The target is a GIN domain-containing protein from Aeromonas veronii.

Target sequence: VERQQVLGDGVTRVLAGVPATLHLVAGEPRGILIKGQENLLPYLELTESGDKLEIEVKEGYRLDPTEPLELTITLPVLNELALAGTGNGDLSGFKGDELVLSVAGTGDIVASQLEV

Starting antibody Fv, numbered sequentially along each chain: VH: QVQLVQSGAEVKKPGSSVKVSCKASGGTYSSEIIGWVRQAPGQGLEWVGSVMPVFNFANYARKFQGRVTITADKSSNIAYMELTSLRFEDTAVYYCARVAPYGPGGIRVRNNHTFDVWGQGTTVTVSS VL: QSALTQPPSASGSPGQSVTISCTGTYNDIGGYNYVSWYQQHAGKVPKLMIFEVSKRPSGVPDRFSGSKSGNTASLTVSGLQAEDEADYYCSSLAGDTNEVVFGGGTKLTVL

Here is the predicted structure of the unmutated complex.
Amino acid sequence: VERQQVLGDGVTRVLAGVPATLHLVAGEPRGILIKGQENLLPYLELTESGDKLEIEVKEGYRLDPTEPLELTITLPVLNELALAGTGNGDLSGFKGDELVLSVAGTGDIVASQLEV
Amino acid sequence: QVQLVQSGAEVKKPGSSVKVSCKASGGTYSSEIIGWVRQAPGQGLEWVGSVMPVFNFANYARKFQGRVTITADKSSNIAYMELTSLRFEDTAVYYCARVAPYGPGGIRVRNNHTFDVWGQGTTVTVSS
Amino acid sequence: QSALTQPPSASGSPGQSVTISCTGTYNDIGGYNYVSWYQQHAGKVPKLMIFEVSKRPSGVPDRFSGSKSGNTASLTVSGLQAEDEADYYCSSLAGDTNEVVFGGGTKLTVL
């Protein structure tokens, strides 16, 4: 199933500790498209605080997807992407002064078309 | 400027446990990774484990699996390393250190264990 | 136990160059670019000198340089100065285990 969600105007940092593939795309309109198993989506918590979006599994639960869990996040500027656990990320088209990439665990980040 | 300040020296008996704290200040990124590296007297550096505080996600050296727990309290910016079932050979200086963020570009990024900021060290002495 | 092999000591006279080797495997050096080098003066905390094989952090003199060939990384200190006398450690991320590994250390003496 798919679920769309609004992304706050000031978000420039995305941090995810979920077993998902994140697709970060430079552009407008800002937004989050979530694709995955219907029974897993209620356990994703997306929390905005200032300029950051944190994506995590609801406290006390673990996700073990049997089909791809994917989040496509569109925003004009990205300053930070962090992944923890087994999730992967790809990002393209971002420009700016600084971009910090961090990975904890076994995931990979693939980046293209960056001007920083 | 990022600074890491560790708790004070500890003297412990074999079989007991120790919990060392590491308070970070001055950091600008929520995705910092804090590593723990020890150095026994006259010996080299040895990685114990690391934590990403924002998700309290820890990874441990296999040698310490089962005896070490590394945690973080992101609200206070304090990371902790607890080592149990202490042995004489656990006598060492225990450092916390920050893992430097990877640079930008069209590159694939993996977990990077470049420690660019170090705490002052905490001496743990295990003796009877 | 060290997963990376360094010579236990190295020496040189002021103004000369010294190269310290760090040998591992494909999974920790040859196939990846995660080698770092640390300087540690006696009684002090380690200091990052080189990261990603050959990059220098801000404030590290350009007489410190790094390279690798096959499964061996090298730290070269040129224009040796008395203050370069210290222990030097290489490190890398082992790609097969995701563990951080250090070399055993090299004591550099400036004659």

Every structure and effect on binding below was computed, by judging a predicted interface, and none was measured.

## Candidate 1

Heavy asparagine 111, which lay against target Val103, was changed to arginine, along with light glycine 31 to aspartate and light alanine 94 to leucine, both without stable target contacts. The predicted effect was positive, and this became the baseline.

Heavy Arg111 kept the Val103 contact and hydrogen-bonded to the target Gly107 backbone. The binder shifted, bringing heavy Gly106 to target Leu99 and heavy Ile107 to target Leu114 and Val116, while heavy Arg108 left target Asp108. Arginine's reach may have helped reseat CDR-H3, but no mutation was isolated.

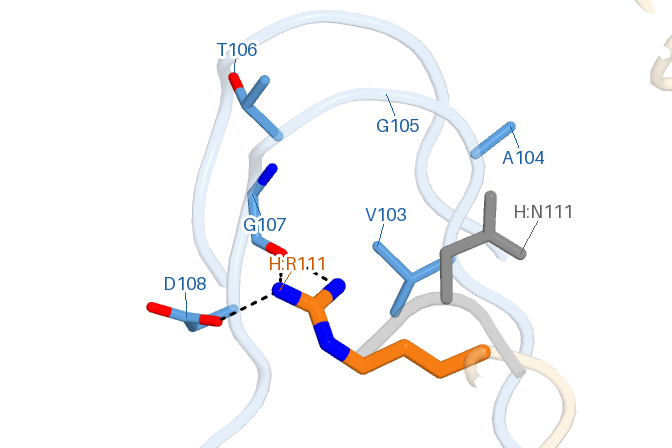
Heavy asparagine 111 (gray, old) to arginine (orange, new), with target residues Val103 through Asp108 in blue. Throughout, dashed lines are the polar contacts of just the one model drawn; only those that persist from model to model count as bonds in the text.

## Candidate 2

The mutations were heavy serine 31 to threonine, heavy arginine 108 to tyrosine and light threonine 97 to serine. Ser31 had hydrogen-bonded to target Glu80 and Ser102, Arg108 had a salt bridge to target Glu98 and backbone bonds to Leu99 and Leu101, and Thr97 had grazed target Thr106. The result was a predicted loss.

Heavy Thr31 met target Leu15 and Ala82 but lost the Ser102 bond. Heavy Tyr108 kept the backbone pairing without the salt bridge, and light Ser97 made no lasting contact. New packing may have compensated poorly for the lost polar bonds.

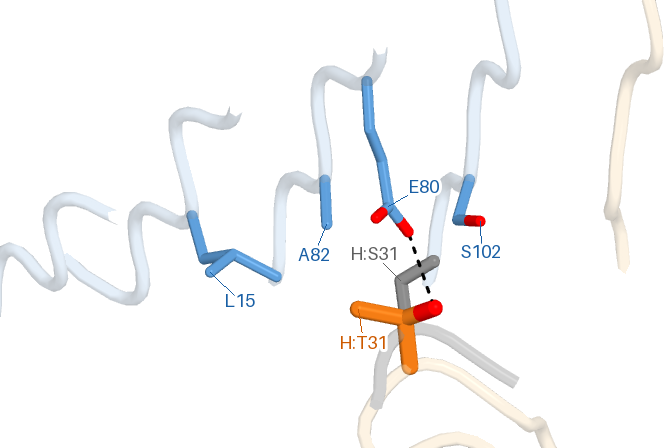
Heavy serine 31 to threonine, beside target Leu15, Glu80, Ala82 and Ser102.

## Candidate 3

Heavy serine 31 to threonine, at target Glu80 and Ser102, was paired with heavy phenylalanine 55 to leucine. The ring had covered target Leu15, Ala16, Gly17 and Glu56. The pair was predicted to be damaging.

Heavy Thr31 held both polar partners this time, while heavy Leu55 gained target Leu83 but gave up Gly17 and Glu56. Leucine may cover this patch less well than a flat ring, though threonine could share the blame.

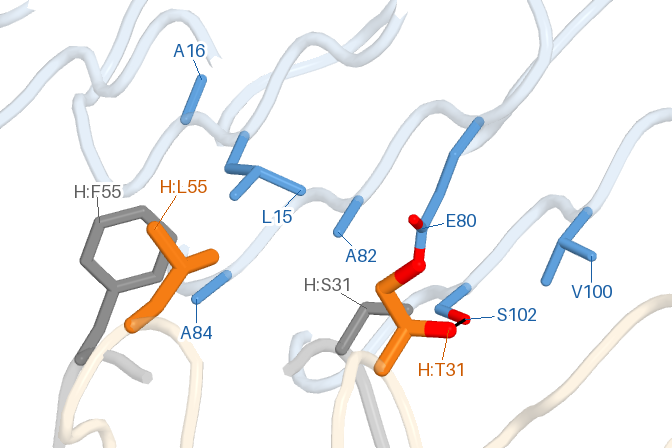
Heavy phenylalanine 55 to leucine and serine 31 to threonine, near target Leu15, Ala16, Glu80 and Ser102.

## Candidate 4

Heavy phenylalanine 57 to tyrosine altered a ring resting on target Ala84, Gly85, Ala104 and Gly105. Heavy arginine 108 to asparagine replaced the partner of target Glu98, Leu99 and Leu101. They were predicted to be tolerated, and the baseline stood.

Heavy Tyr57 covered the same patch, whereas heavy Asn108 only brushed target Ile109 and Val110. The binder shifted, and heavy Ile107 paired its backbone with target Ala111, perhaps offsetting the loop's lost contacts.

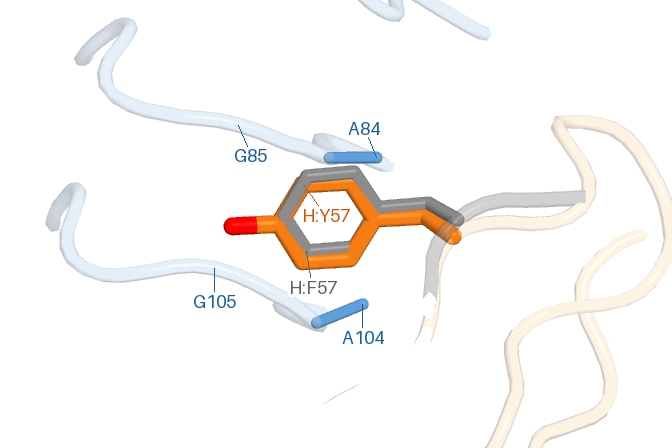
Heavy phenylalanine 57 to tyrosine, with target Ala84, Gly85, Ala104 and Gly105.

## Candidate 5

Heavy serine 31 to methionine, at target Glu80 and Ser102, accompanied heavy arginine 110 to leucine. Arg110 had bonded to target Ser102 and, backbone to backbone, to Leu101 and Val103. A large predicted loss followed.

The binder could not be placed reliably, so no new contacts could be read. Both replacements lacked the polar groups that had engaged target Ser102, a plausible cause.

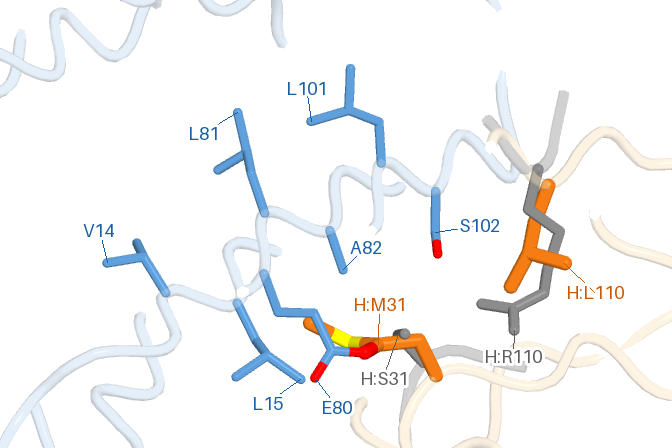
Heavy arginine 110 to leucine and serine 31 to methionine, with target Leu15, Glu80, Leu101 and Ser102.

## Candidate 6

Heavy valine 109 to isoleucine enlarged a CDR-H3 side chain lying against target Leu101. The predicted effect was neutral, and the mutation was not kept. Isoleucine touched the same leucine, so its extra carbon apparently added little.

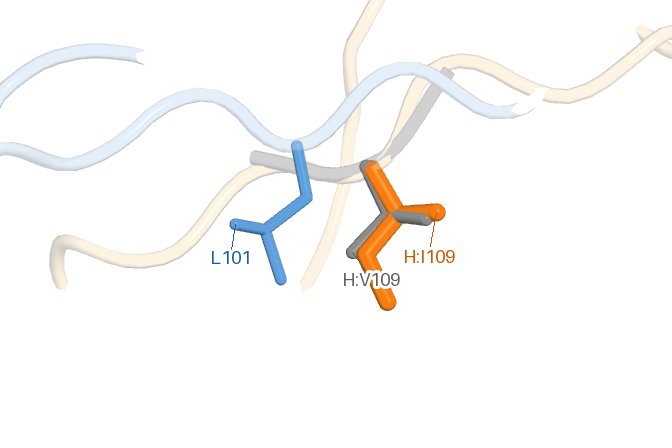
Heavy valine 109 to isoleucine, next to target Leu101.

## Candidate 7

Heavy arginine 111 to tyrosine replaced the side chain that touched target Val103 and bonded to Gly107. Predicted binding was about unchanged, and the baseline kept arginine.

Tyrosine settled on target Ala104. Heavy Gly106 lost its bond to target Leu99, but heavy Tyr102 gained one to target Leu101. Such exchanges seemingly made the Gly107 bond replaceable.

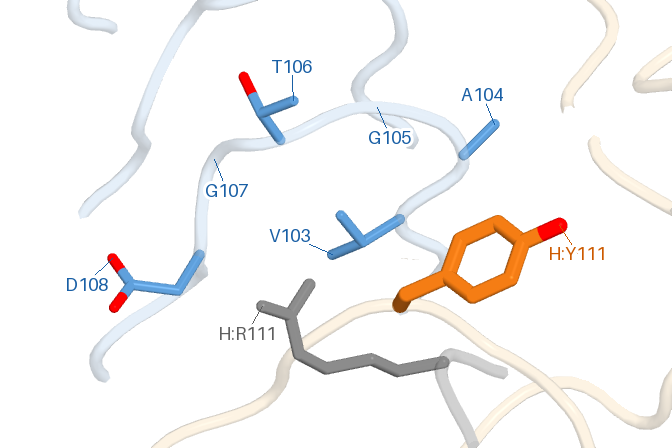
Heavy arginine 111 to tyrosine, along target Val103 through Asp108.

## Candidate 8

In CDR-H2, heavy methionine 52 to isoleucine joined heavy phenylalanine 57 to tyrosine. Met52 had touched target Ser102 and Ala104, beside the alanine and glycine patch under Phe57. The predicted effect was strongly negative.

Heavy Ile52 retained only Ala104, and heavy Tyr57 now lay on target Leu15 and Ala84. Since tyrosine had been tolerated in candidate 4, suspicion fell on the branched isoleucine, or the combination, as fitting worse than flexible methionine had.

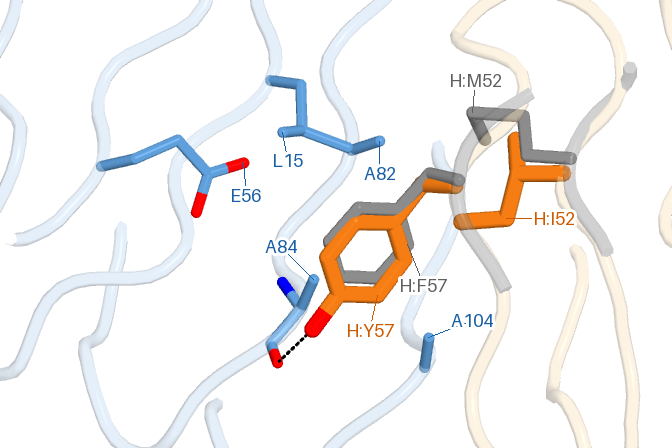
Heavy phenylalanine 57 to tyrosine and methionine 52 to isoleucine, with the old binder laid onto the new pose near target Leu15, Ala84 and Ala104.

## Candidate 9

Heavy proline 101 to threonine was combined with heavy valine 109 to isoleucine. The proline had skimmed target Val100, and the valine had rested on target Leu101. This brought a predicted gain, and both entered the baseline.

Heavy Thr101 had no stable partner, and heavy Ile109 scarcely reached Leu101. Heavy Arg108 gained target Val100, while heavy Ile107 lost target Leu114. These contacts did not explain the gain. With isoleucine neutral alone, removing proline may have let the loop relax.

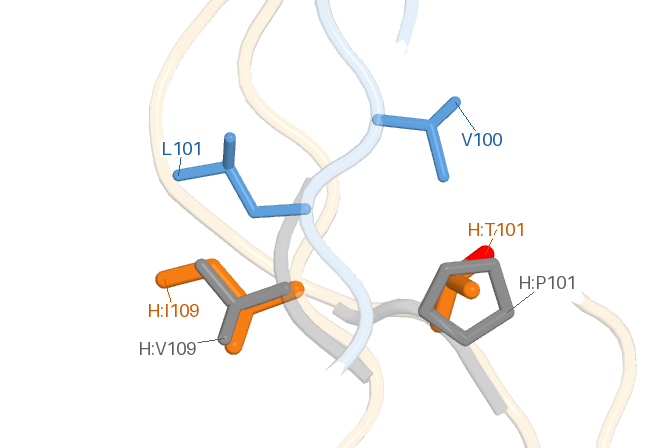
Heavy valine 109 to isoleucine and proline 101 to threonine, by target Val100 and Leu101.

## Candidate 10

Three heavy mutations came together: isoleucine 33 to phenylalanine, methionine 52 to isoleucine and arginine 111 to tyrosine. The first two positions had touched target Ala104, and the third Val103 and Gly107. The set was predicted to be severely damaging.

No dependable arrangement of the complex emerged. Heavy Tyr111 had been tolerated earlier, so crowding around target Ala104 by the other two seemed the likelier cause.

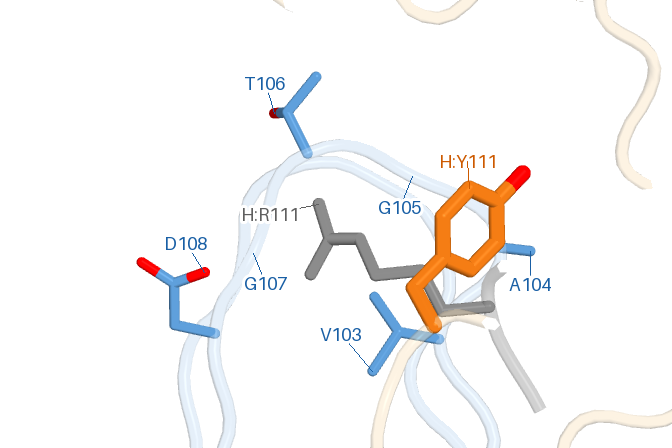
Heavy arginine 111 to tyrosine, laid onto the earlier design's pose beside target Val103 through Asp108.

## Candidate 11

Heavy phenylalanine 57 to threonine changed the residue over target Ala84, Gly85, Ala104 and Gly105, and heavy arginine 111 to leucine changed the partner of target Val103 and Gly107. The predicted loss was large.

Threonine reached only Ala84, and leucine hardly met Val103. Both were probably too short to span the original contacts, although their shares could not be separated.

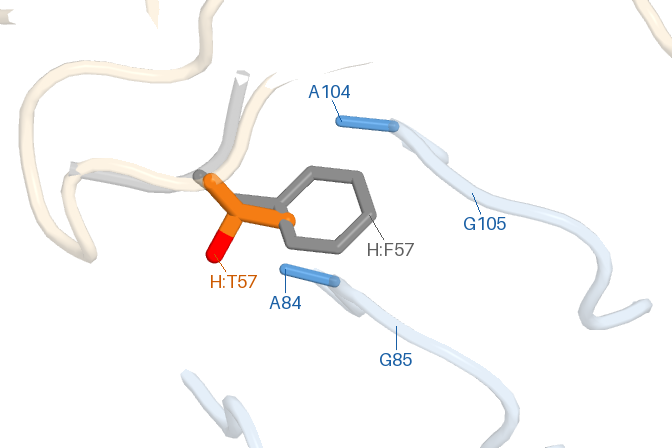
Heavy phenylalanine 57 to threonine, with target Ala84, Gly85, Ala104 and Gly105.

## Candidate 12

The mutations were heavy isoleucine 109 to phenylalanine, at a faint contact with target Leu101, and heavy arginine 111 to tryptophan, at target Val103 and Gly107. Their predicted effect was negative.

Heavy Phe109 engaged target Leu101 and Ile109, and heavy Trp111 lay on target Val103 and Ala104. However, the binder shifted, and heavy Gly106 and Arg108 lost their backbone bonds to target Leu99. The bulky rings may have pushed the loop out of register.

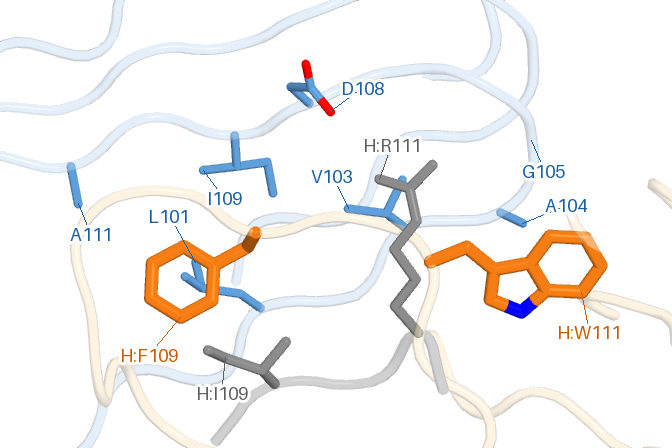
Heavy arginine 111 to tryptophan and isoleucine 109 to phenylalanine, near target Leu101, Val103, Ala104 and Ile109.

## Candidate 13

Light leucine 93 to tyrosine changed a CDR-L3 residue with no persistent target contact. It was predicted to be advantageous and joined the baseline.

Tyrosine just reached target Gly105. So faint a contact hardly explained the result, though the ring might have steadied neighbouring loops.

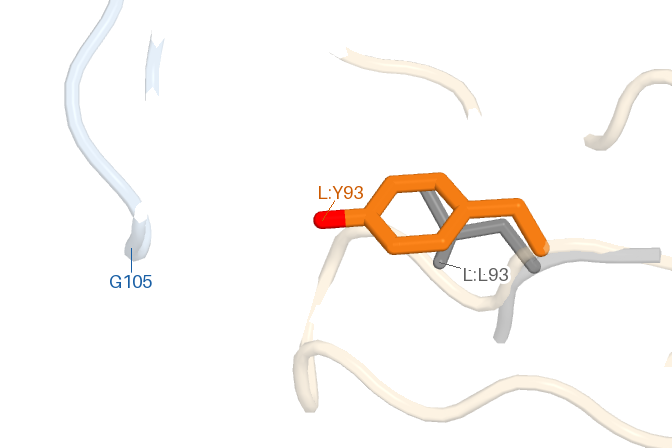
Light leucine 93 to tyrosine, with target Gly105.

## Candidate 14

Heavy serine 31 to threonine was made alone. Serine had bonded to target Glu80 and Ser102 through both side chain and backbone. The outcome was a predicted loss.

Threonine pressed against target Leu15, Glu80 and Ala82 but bonded only to Glu80, and neighbouring heavy Tyr29 and Ser30 lost contacts. The extra methyl group probably disturbed the seating of CDR-H1, and may also have contributed in candidates 2 and 3.

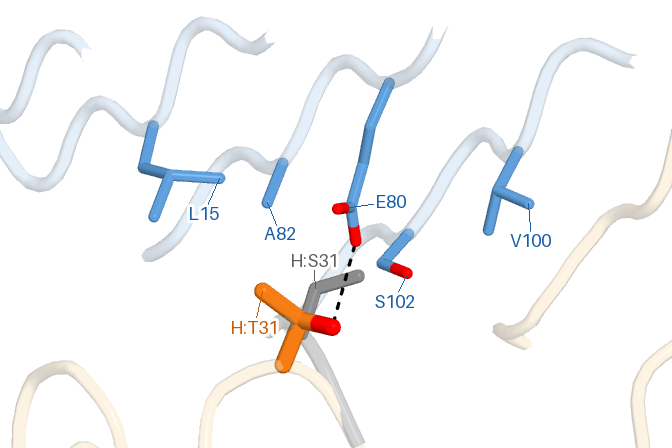
Heavy serine 31 to threonine, among target Leu15, Glu80, Ala82, Val100 and Ser102.

## Candidate 15

Heavy isoleucine 107 to valine trimmed a side chain resting on target Val116. It was predicted to be tolerated but was not adopted.

Valine kept that contact, which apparently sufficed, although heavy Arg108 left target Glu98 and light Asn98 lost its bond to target Gly105.

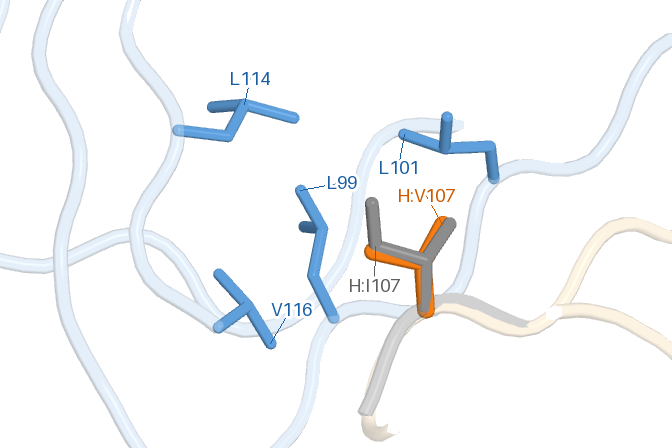
Heavy isoleucine 107 to valine, near target Leu99, Leu101, Leu114 and Val116.

## What the predictions favor

The best design was candidate 13: VH: QVQLVQSGAEVKKPGSSVKVSCKASGGTYSSEIIGWVRQAPGQGLEWVGSVMPVFNFANYARKFQGRVTITADKSSNIAYMELTSLRFEDTAVYYCARVATYGPGGIRIRRNHTFDVWGQGTTVTVSS VL: QSALTQPPSASGSPGQSVTISCTGTYNDIGDYNYVSWYQQHAGKVPKLMIFEVSKRPSGVPDRFSGSKSGNTASLTVSGLQAEDEADYYCSSYLGDTNEVVFGGGTKLTVL

It carried heavy Thr101, Ile109 and Arg111 with light Asp31, Tyr93 and Leu94, giving a confidently modelled interface and a large predicted gain over the start.

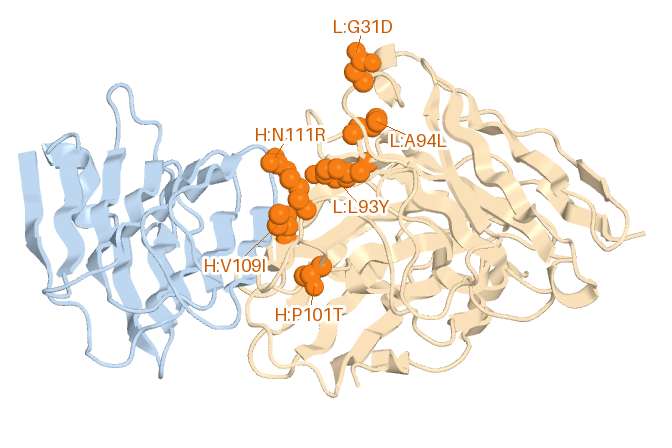
The final complex, with the target pale blue, the binder pale orange and side chains differing from the start as orange spheres.

The predictions favored a heavy CDR-H3 whose Gly106, Arg108 and Arg110 paired backbones with the target strand from Leu99 to Val103. Heavy 111 suited a long arginine, which finally reached target Gly105, Gly107 and Asp108, although tyrosine was tolerated. Valine and isoleucine both served at heavy 107 and 109. Threonine at heavy 101, alongside Ile109, and tyrosine at light 93 were favored despite little direct contact.

Elsewhere, the preferred pattern was a small serine at heavy 31 for target Glu80 and Ser102, flexible methionine at heavy 52, and aromatic rings at heavy 55 and 57 over target Leu15 and the alanine and glycine patch. The clearest thing to avoid was threonine at heavy 31. Evidence from combined mutations also argued against losing either ring, adding bulk or branching at heavy 33 and 52, making heavy 31 and 110 nonpolar, or placing large rings at both heavy 109 and 111.